Designing a nanobody against shikimate kinase

The target is shikimate kinase from Bacteroidota: MRIFLLGYMGTGKTYWGKLWAARHGMDFFDLDHEIERNAGMTIREMFEKHGESFFREKEKEALYQFKNKNDFILSTGGGTPCFFDNMQWMNDNGITIYLNTSVQVLAERLTKEKDHRPLIKNLTNEELIPFIENNINKRNKFYIQSGVILNTETIAEDTFEQIMRKYV

The starting nanobody, numbered sequentially like the target, is: EVQLVESGGGLVQAGGSLRLSCAASGSDLGDNLNRWYRQAPGKQRELVASITPNGGTIYVDSVKGRFTISRDNAENTLYLQMNSLKPEDTAVYYCWDLGSTDYLIDYWGQGTQVTVSS

The two are predicted to dock like this:
Amino acid sequence: MRIFLLGYMGTGKTYWGKLWAARHGMDFFDLDHEIERNAGMTIREMFEKHGESFFREKEKEALYQFKNKNDFILSTGGGTPCFFDNMQWMNDNGITIYLNTSVQVLAERLTKEKDHRPLIKNLTNEELIPFIENNINKRNKFYIQSGVILNTETIAEDTFEQIMRKYV
Amino acid sequence: EVQLVESGGGLVQAGGSLRLSCAASGSDLGDNLNRWYRQAPGKQRELVASITPNGGTIYVDSVKGRFTISRDNAENTLYLQMNSLKPEDTAVYYCWDLGSTDYLIDYWGQGTQVTVSS
């Protein structure tokens, strides 16, 4: 079984992905970490030295390597579904789950990451909300192609088990 | 490679006007959060103005009503119109672009000097 988690940063993809993977004996992967490992550099270095197109090619390459794996939950980047045929590829190769979180909750969570993301600390509330809204609105047409859409504020104890039963 | 190149700085008398430009390459400004910063000699770099992806504009109190940030998507260029200039506006002005919204990666221009004589 292959599970792909989609959503903007701060939706809890890592939290839910690790929790569900542990409960069901599945491996958990973070696509950003896999991209950095494969390239031998950080994502920041990729953007600064080579630009977004280079990063998006490395992202596609790392994503497609999961064709050779099974029984995993993969946390994808917020933009992963929006490039190349990545959204279709994920739908063809597994179950896509969009973690839908309200803009206010995302803003609160991103603000709490301030110590390792100094840019978040320096964004004003007048900037942060339009910034989040624009990014979600541009991507919504991809996120809604997911096989499952979850409102993260209402996830129940058995939500993931219900999803798995639907696809067995 | 992302590059931000400022221009339009110079020497101007108090009460005068300047228009700063920031030409971007490698990043499409129209989808990003953009800012102008300034740094006076011996002081920390400070925010001057922001323009959001949806075109909303935000100013620090010291420049409200005098400065206008704008963006031309066709020219991929950020502007700062500075009117009623004061000696305390003397600084190096920097263009700033939040080029990656997924990873919060920003880019800086080299800066352009603005000098306001009394």

The structures are models, so every effect on binding is a prediction and not a measurement.

What happens if the binder's CDR1 loop gets a longer acid, D to E at position 31? Computed binding is essentially unchanged. D31 lies against the target's K138 and forms a salt bridge with it, whereas E31 only grazes K138 and N134. Keeping the charge does not keep the salt bridge, although the loss has no evident cost here. The starting design remains the baseline.

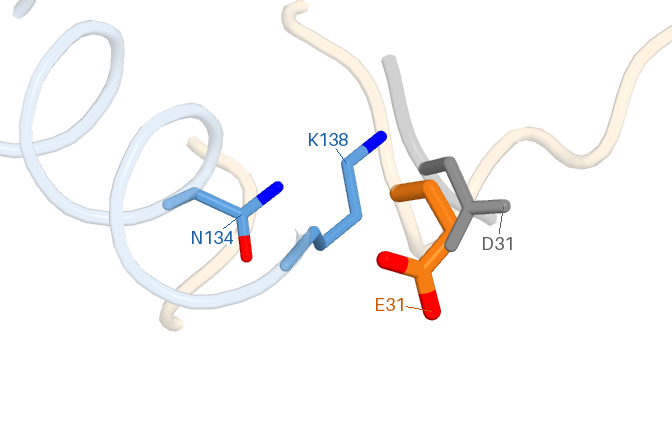
D to E at binder position 31 beside the target's N134 and K138, with the old side chain gray, the new one orange and target residues blue. Here and below, any dashes link polar atoms that lie close in one sampled model; some don't hold up in repeat predictions, and the text doesn't count them.

How does the same change fare in CDR3, as D to E at position 106? The modelled interface improves, and this design becomes the baseline. D106 rests on the target's L119, while E106 only brushes L119 and R44. A longer acid might sit more comfortably near the positive arginine, but no salt bridge appears, and the contacts do not explain the gain.

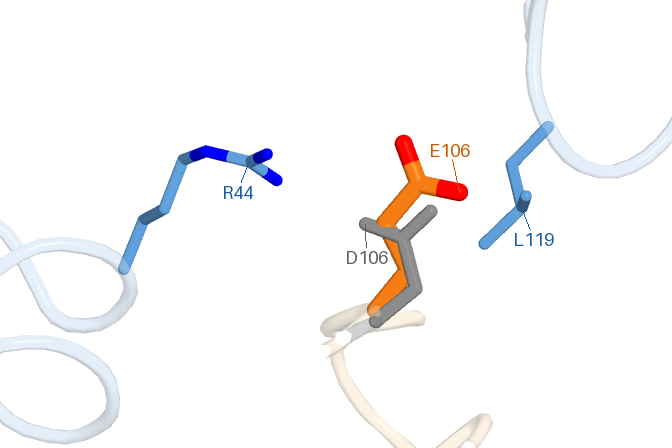
D to E at binder position 106, with the target's R44 and L119.

What about G to D at position 55 in CDR2, together with L to G at position 104 in CDR3? Computed binding goes down, so the baseline stays. Position 55 has no lasting contact with the target in either form. L104, however, nestles among the target's hydrophobic M9, L119, I120 and F131, while glycine only skims R44 and L119. The binder's D31 also loses its salt bridge to K138. The missing leucine is a plausible cause, though this pair cannot establish that.

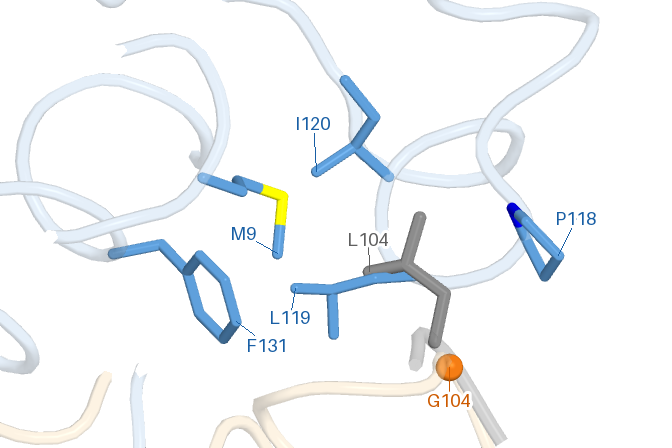
L to G at binder position 104, with the target's M9, P118, L119, I120 and F131.

Suppose CDR1 gives up a charge, with R to M at position 35. What follows? The modelled interaction gets much weaker, and the change is dropped. R35 forms a salt bridge with the target's E127 and a hydrogen bond to the backbone of N122. Methionine is also long and flexible but can replace neither interaction, and the model no longer settles on a reliable binding arrangement. This suggests that the arginine helps anchor the nanobody.

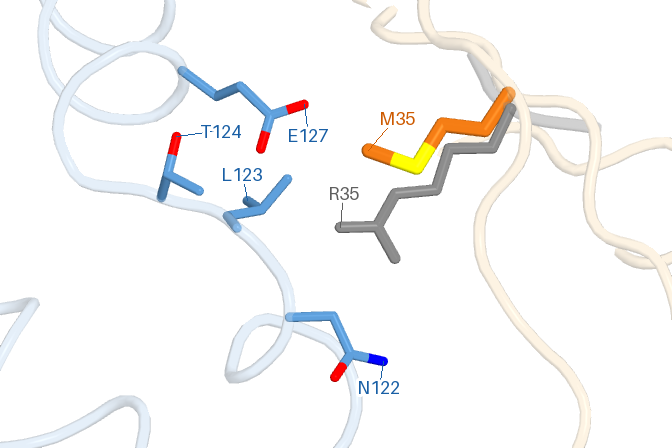
R to M at binder position 35, with the target's N122, L123, T124 and E127.

What does adding a charge to CDR2 do, with T to R at position 52? The change is computed to be strongly unfavorable and is not kept. T52 sits against the target's P130, but arginine makes only glancing contact with P130 and E126. Elsewhere, the binder's I58 leaves E126, T101 loses a hydrogen bond to R139, and L104 comes away from F131. Despite the acids nearby, the long side chain seems to disturb the fit across the interface.

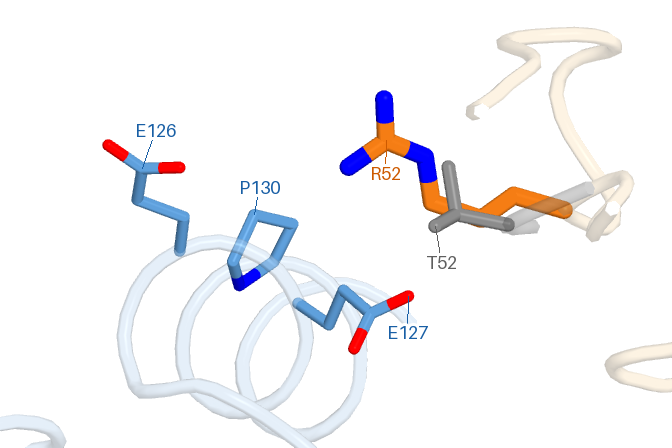
T to R at binder position 52, with the target's E126, E127 and P130.

And what of an aromatic ring there, T to Y at position 52? The modelled interface deteriorates sharply, leaving the baseline in place. Tyrosine keeps the contact with the target's P130, leans on E127 and hydrogen bonds to its backbone. Yet the binder's L33 loses E127, and P53 loses F131. Two chemically different, larger residues give the same result, so this position probably has little spare room. New local contacts can come at the neighbors' expense.

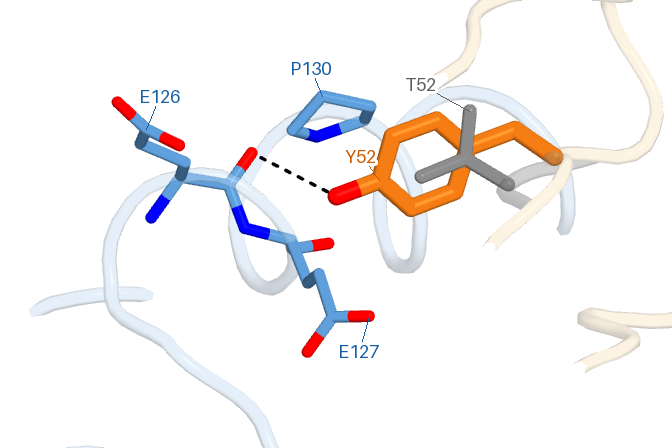
T to Y at binder position 52, with the target's E126, E127 and P130.

How does CDR2 respond to S to G at position 50 combined with P to N at position 53? Computed binding stays about level, and the baseline is retained. Glycine gives up the serine's hydrogen bond and packing with the target's E127. At position 53, proline touches F131 and N134, while asparagine touches P130 and N134. The binder's I58 also loses E126. Neither original side chain appears indispensable, although one change could be offsetting the other.

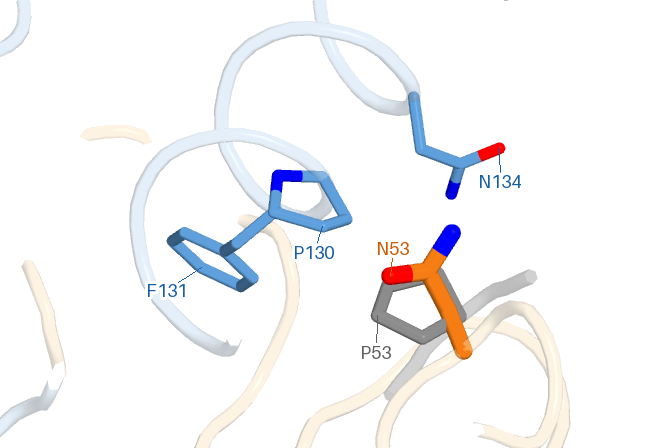
P to N at binder position 53, with the target's P130, F131 and N134.

What if only the branching of a CDR1 side chain changes, with L to I at position 33? Computed binding goes up, making this the new baseline. Leucine packs against the target's E127 alone, whereas isoleucine also reaches L123 and F131. The binder's N54 gains a contact with P130 as well. Branching closer to the backbone apparently lets a side chain of the same size meet the hydrophobic surface beside the acid.

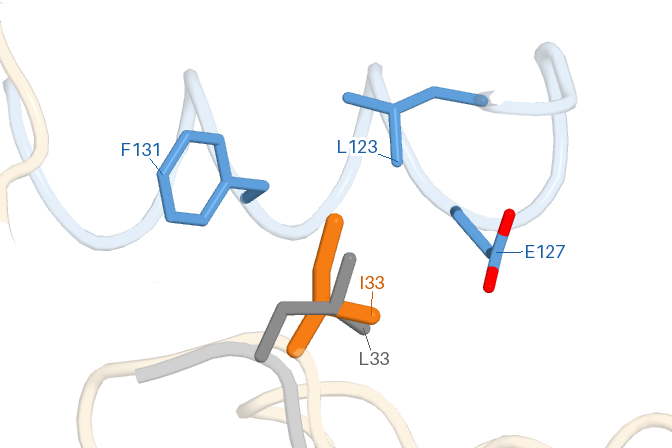
L to I at binder position 33, with the target's L123, E127 and F131.

What comes of P to F at position 53 in CDR2? The modelled interaction becomes far weaker, and proline stays. In the current baseline, P53 fits against the target's P130, F131 and N134. Phenylalanine keeps P130 and N134 but loses F131. The binder's T52 and N54 both come off P130, and I33 leaves L123. Since asparagine is tolerated in the earlier pair, the likely difficulty is the bulk of the ring more than the removal of proline.

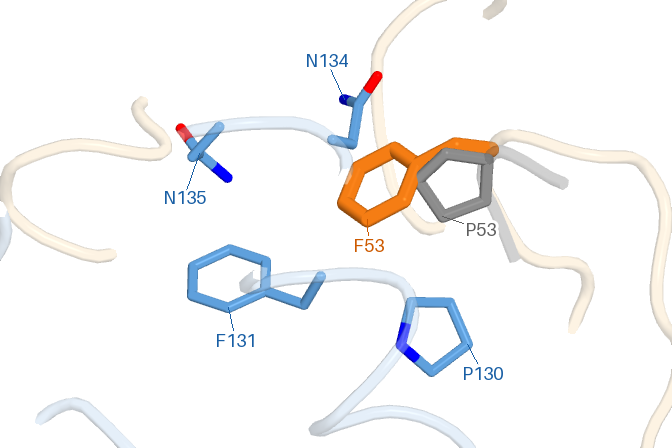
P to F at binder position 53, with the target's P130, F131, N134 and N135.

Turning to CDR3, what is the effect of L to Y at position 98? It is computed to be unfavorable, so the baseline holds. L98 contacts the target's L119 and F131. Tyrosine instead lies against L123 and hydrogen bonds to the backbone of L119, while the binder's S100 loses touch with F47. The new hydrogen bond apparently does not repay the loss of the leucine's hydrophobic fit.

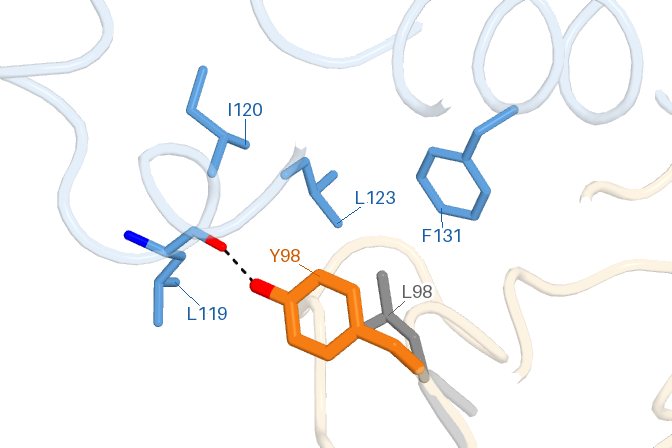
L to Y at binder position 98, with the target's L119, I120, L123 and F131.

What happens with L to R at position 98 and Y to A at position 103, both in CDR3? Computed binding goes down steeply, and both changes are discarded. The first puts a charge where leucine meets the target's L119 and F131. The second removes a ring that packs against the target's D32, I43, F47 and F55, along with its hydrogen bond to that D32. No dependable pose emerges, so there are no new contacts to interpret. Either change could be responsible, or both.

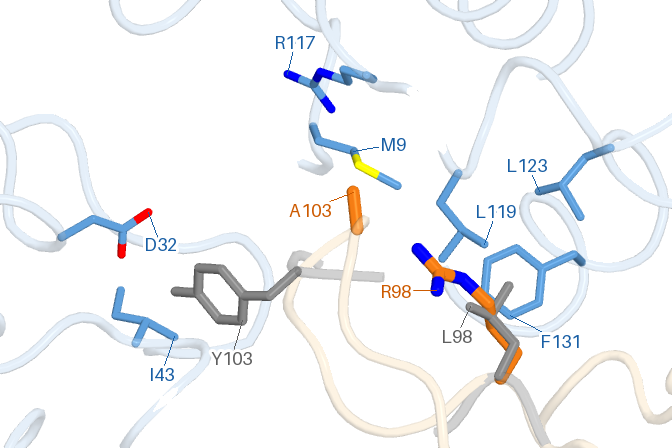
Y to A at binder position 103 and L to R at position 98, laid onto the earlier design's pose, with the target's M9, D32, I43, R117, L119, L123 and F131.

How does L to A at position 104 fare on its own? The modelled interface deteriorates, and leucine is kept. L104 here contacts the target's M9, I120 and F131. Alanine loses these, touching P118 and making a backbone hydrogen bond to R44 instead. The binder's P53 also leaves F131, and E106 leaves L119. In line with the earlier glycine design, a small residue seems unable to fill this hydrophobic site.

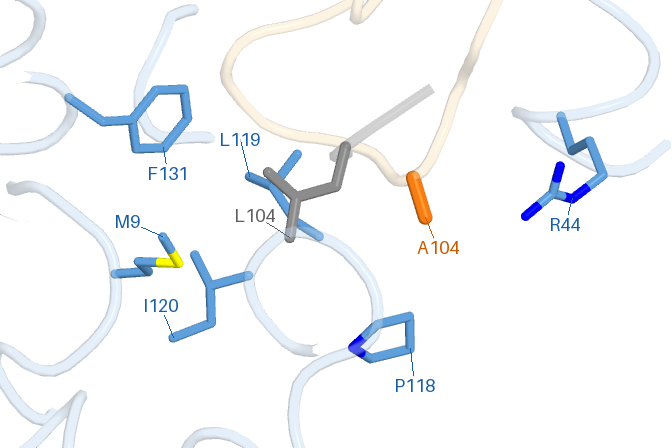
L to A at binder position 104, with the target's M9, R44, P118, L119, I120 and F131.

What about the opposite direction, L to Y at position 104? The change is computed to be roughly neutral, so leucine remains in the baseline. Tyrosine preserves the contacts with the target's M9, I120 and F131, adds L119 and L123, and hydrogen bonds to Y8. The binder's L98 also gains L123. The site evidently accepts a large ring, but the contacts do not tell us why the extra interactions bring no advantage.

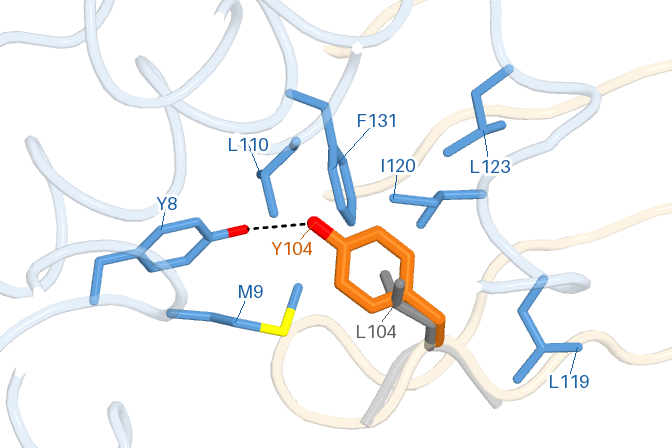
L to Y at binder position 104, with the target's Y8, M9, L110, L119, I120, L123 and F131.

Back in CDR2, what follows from S to R at position 50 with N to I at position 54? The modelled interaction gets much weaker, and neither change is carried forward. In the baseline, S50 hydrogen bonds to the target's E127 and N54 rests on P130. With the replacements, the nanobody cannot be placed with confidence. Glycine is tolerated at position 50 in an earlier pair, so crowding by arginine is plausible, but the isoleucine could also be responsible.

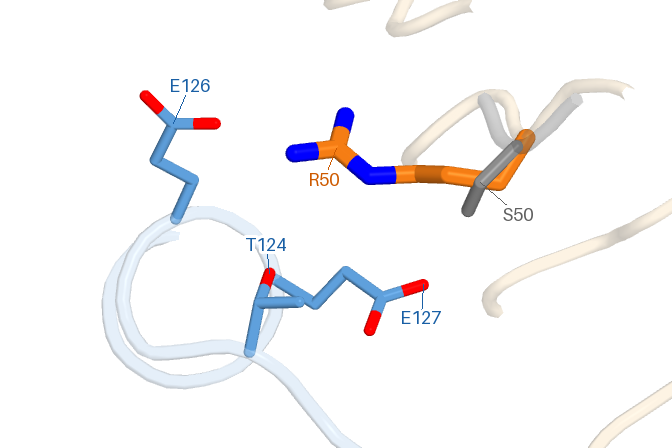
S to R at binder position 50, with the target's T124, E126 and E127.

What do N to D at position 32 in CDR1 and G to M at position 99 in CDR3 do together? The modelled interface improves, and both enter the baseline. Binder residue 32 only grazes the target's F131 in either form. G99 has no persistent contact, whereas methionine reaches the target's F47 and E52.

The rest of CDR3 adjusts too. L98 gains the target's L123, D102 gains a hydrogen bond to the backbone of M9, and T101 takes over from S100 against F47, giving up F131 and a backbone hydrogen bond to Y8. Methionine covering an aromatic surface is an appealing explanation, but the gain belongs to the pair.

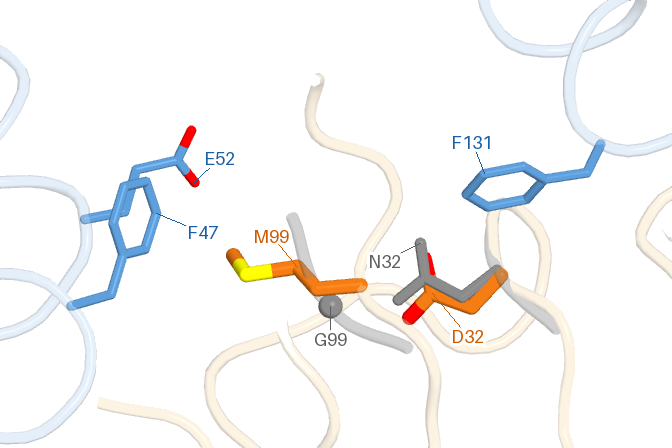
G to M at binder position 99 and N to D at position 32, with the target's F47, E52 and F131.

What if we reverse one of those, with D to N at position 32, and also make D to S at position 102 in CDR3? Computed binding goes down, and the baseline stands. Binder residue 32 still only skims the target's F131. D102 packs against the target's Y8, M9 and G78, hydrogen bonds to the M9 backbone and forms a salt bridge with R139. Serine trades all this for a hydrogen bond to the target's D32.

The binder's S100 picks up hydrogen bonds to Y8 and R139, and L98 regains L119. However, M99 loses E52, and Y103 loses both F47 and its hydrogen bond to the target's D32. Removing the acid beside R139 plausibly unsettles the loop, although the reversal at position 32 may contribute.

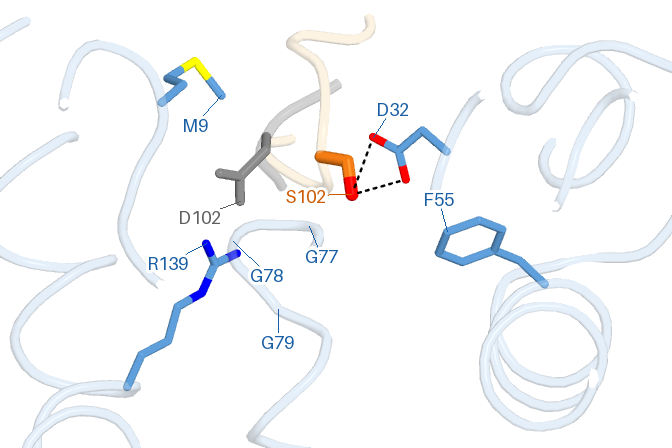
D to S at binder position 102, with the target's M9, D32, F55, G77, G78, G79 and R139.

The best design overall therefore carries N to D at position 32, L to I at position 33, G to M at position 99 and D to E at position 106. Its computed binding is far stronger than that of the start, and its interface is modelled with confidence.

Its sequence is: EVQLVESGGGLVQAGGSLRLSCAASGSDLGDDINRWYRQAPGKQRELVASITPNGGTIYVDSVKGRFTISRDNAENTLYLQMNSLKPEDTAVYYCWDLMSTDYLIEYWGQGTQVTVSS

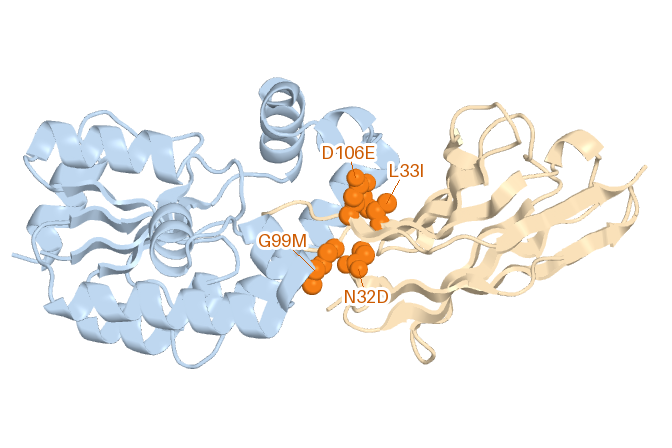
The whole final complex, with the target pale blue, the binder pale orange and the side chains that differ from the start shown as orange spheres.

So what does this target want from a binder? Along its helical surface, the predictions favor arginine at binder position 35, reaching the target's E127 and the N122 backbone, and isoleucine at position 33, against L123 and F131. They favor compact residues at positions 52 and 53, near the target's P130, and probably at position 50.

In CDR3, they favor leucine at position 98 and a substantial hydrophobic side chain, leucine or tyrosine, at position 104 by the target's M9 and I120. Glutamate is preferred to aspartate at position 106, for reasons that remain unclear. Paired changes give more tentative support to an acid at position 102 facing the target's R139, tyrosine at position 103 against the target's D32, I43, F47 and F55, and methionine at position 99 together with aspartate at binder position 32.

The predictions argue against removing the charge at position 35, putting bulky residues at 52 or 53, placing tyrosine at 98 and shrinking 104. They also caution against judging a change by its new contacts alone, since its neighbors may lose theirs.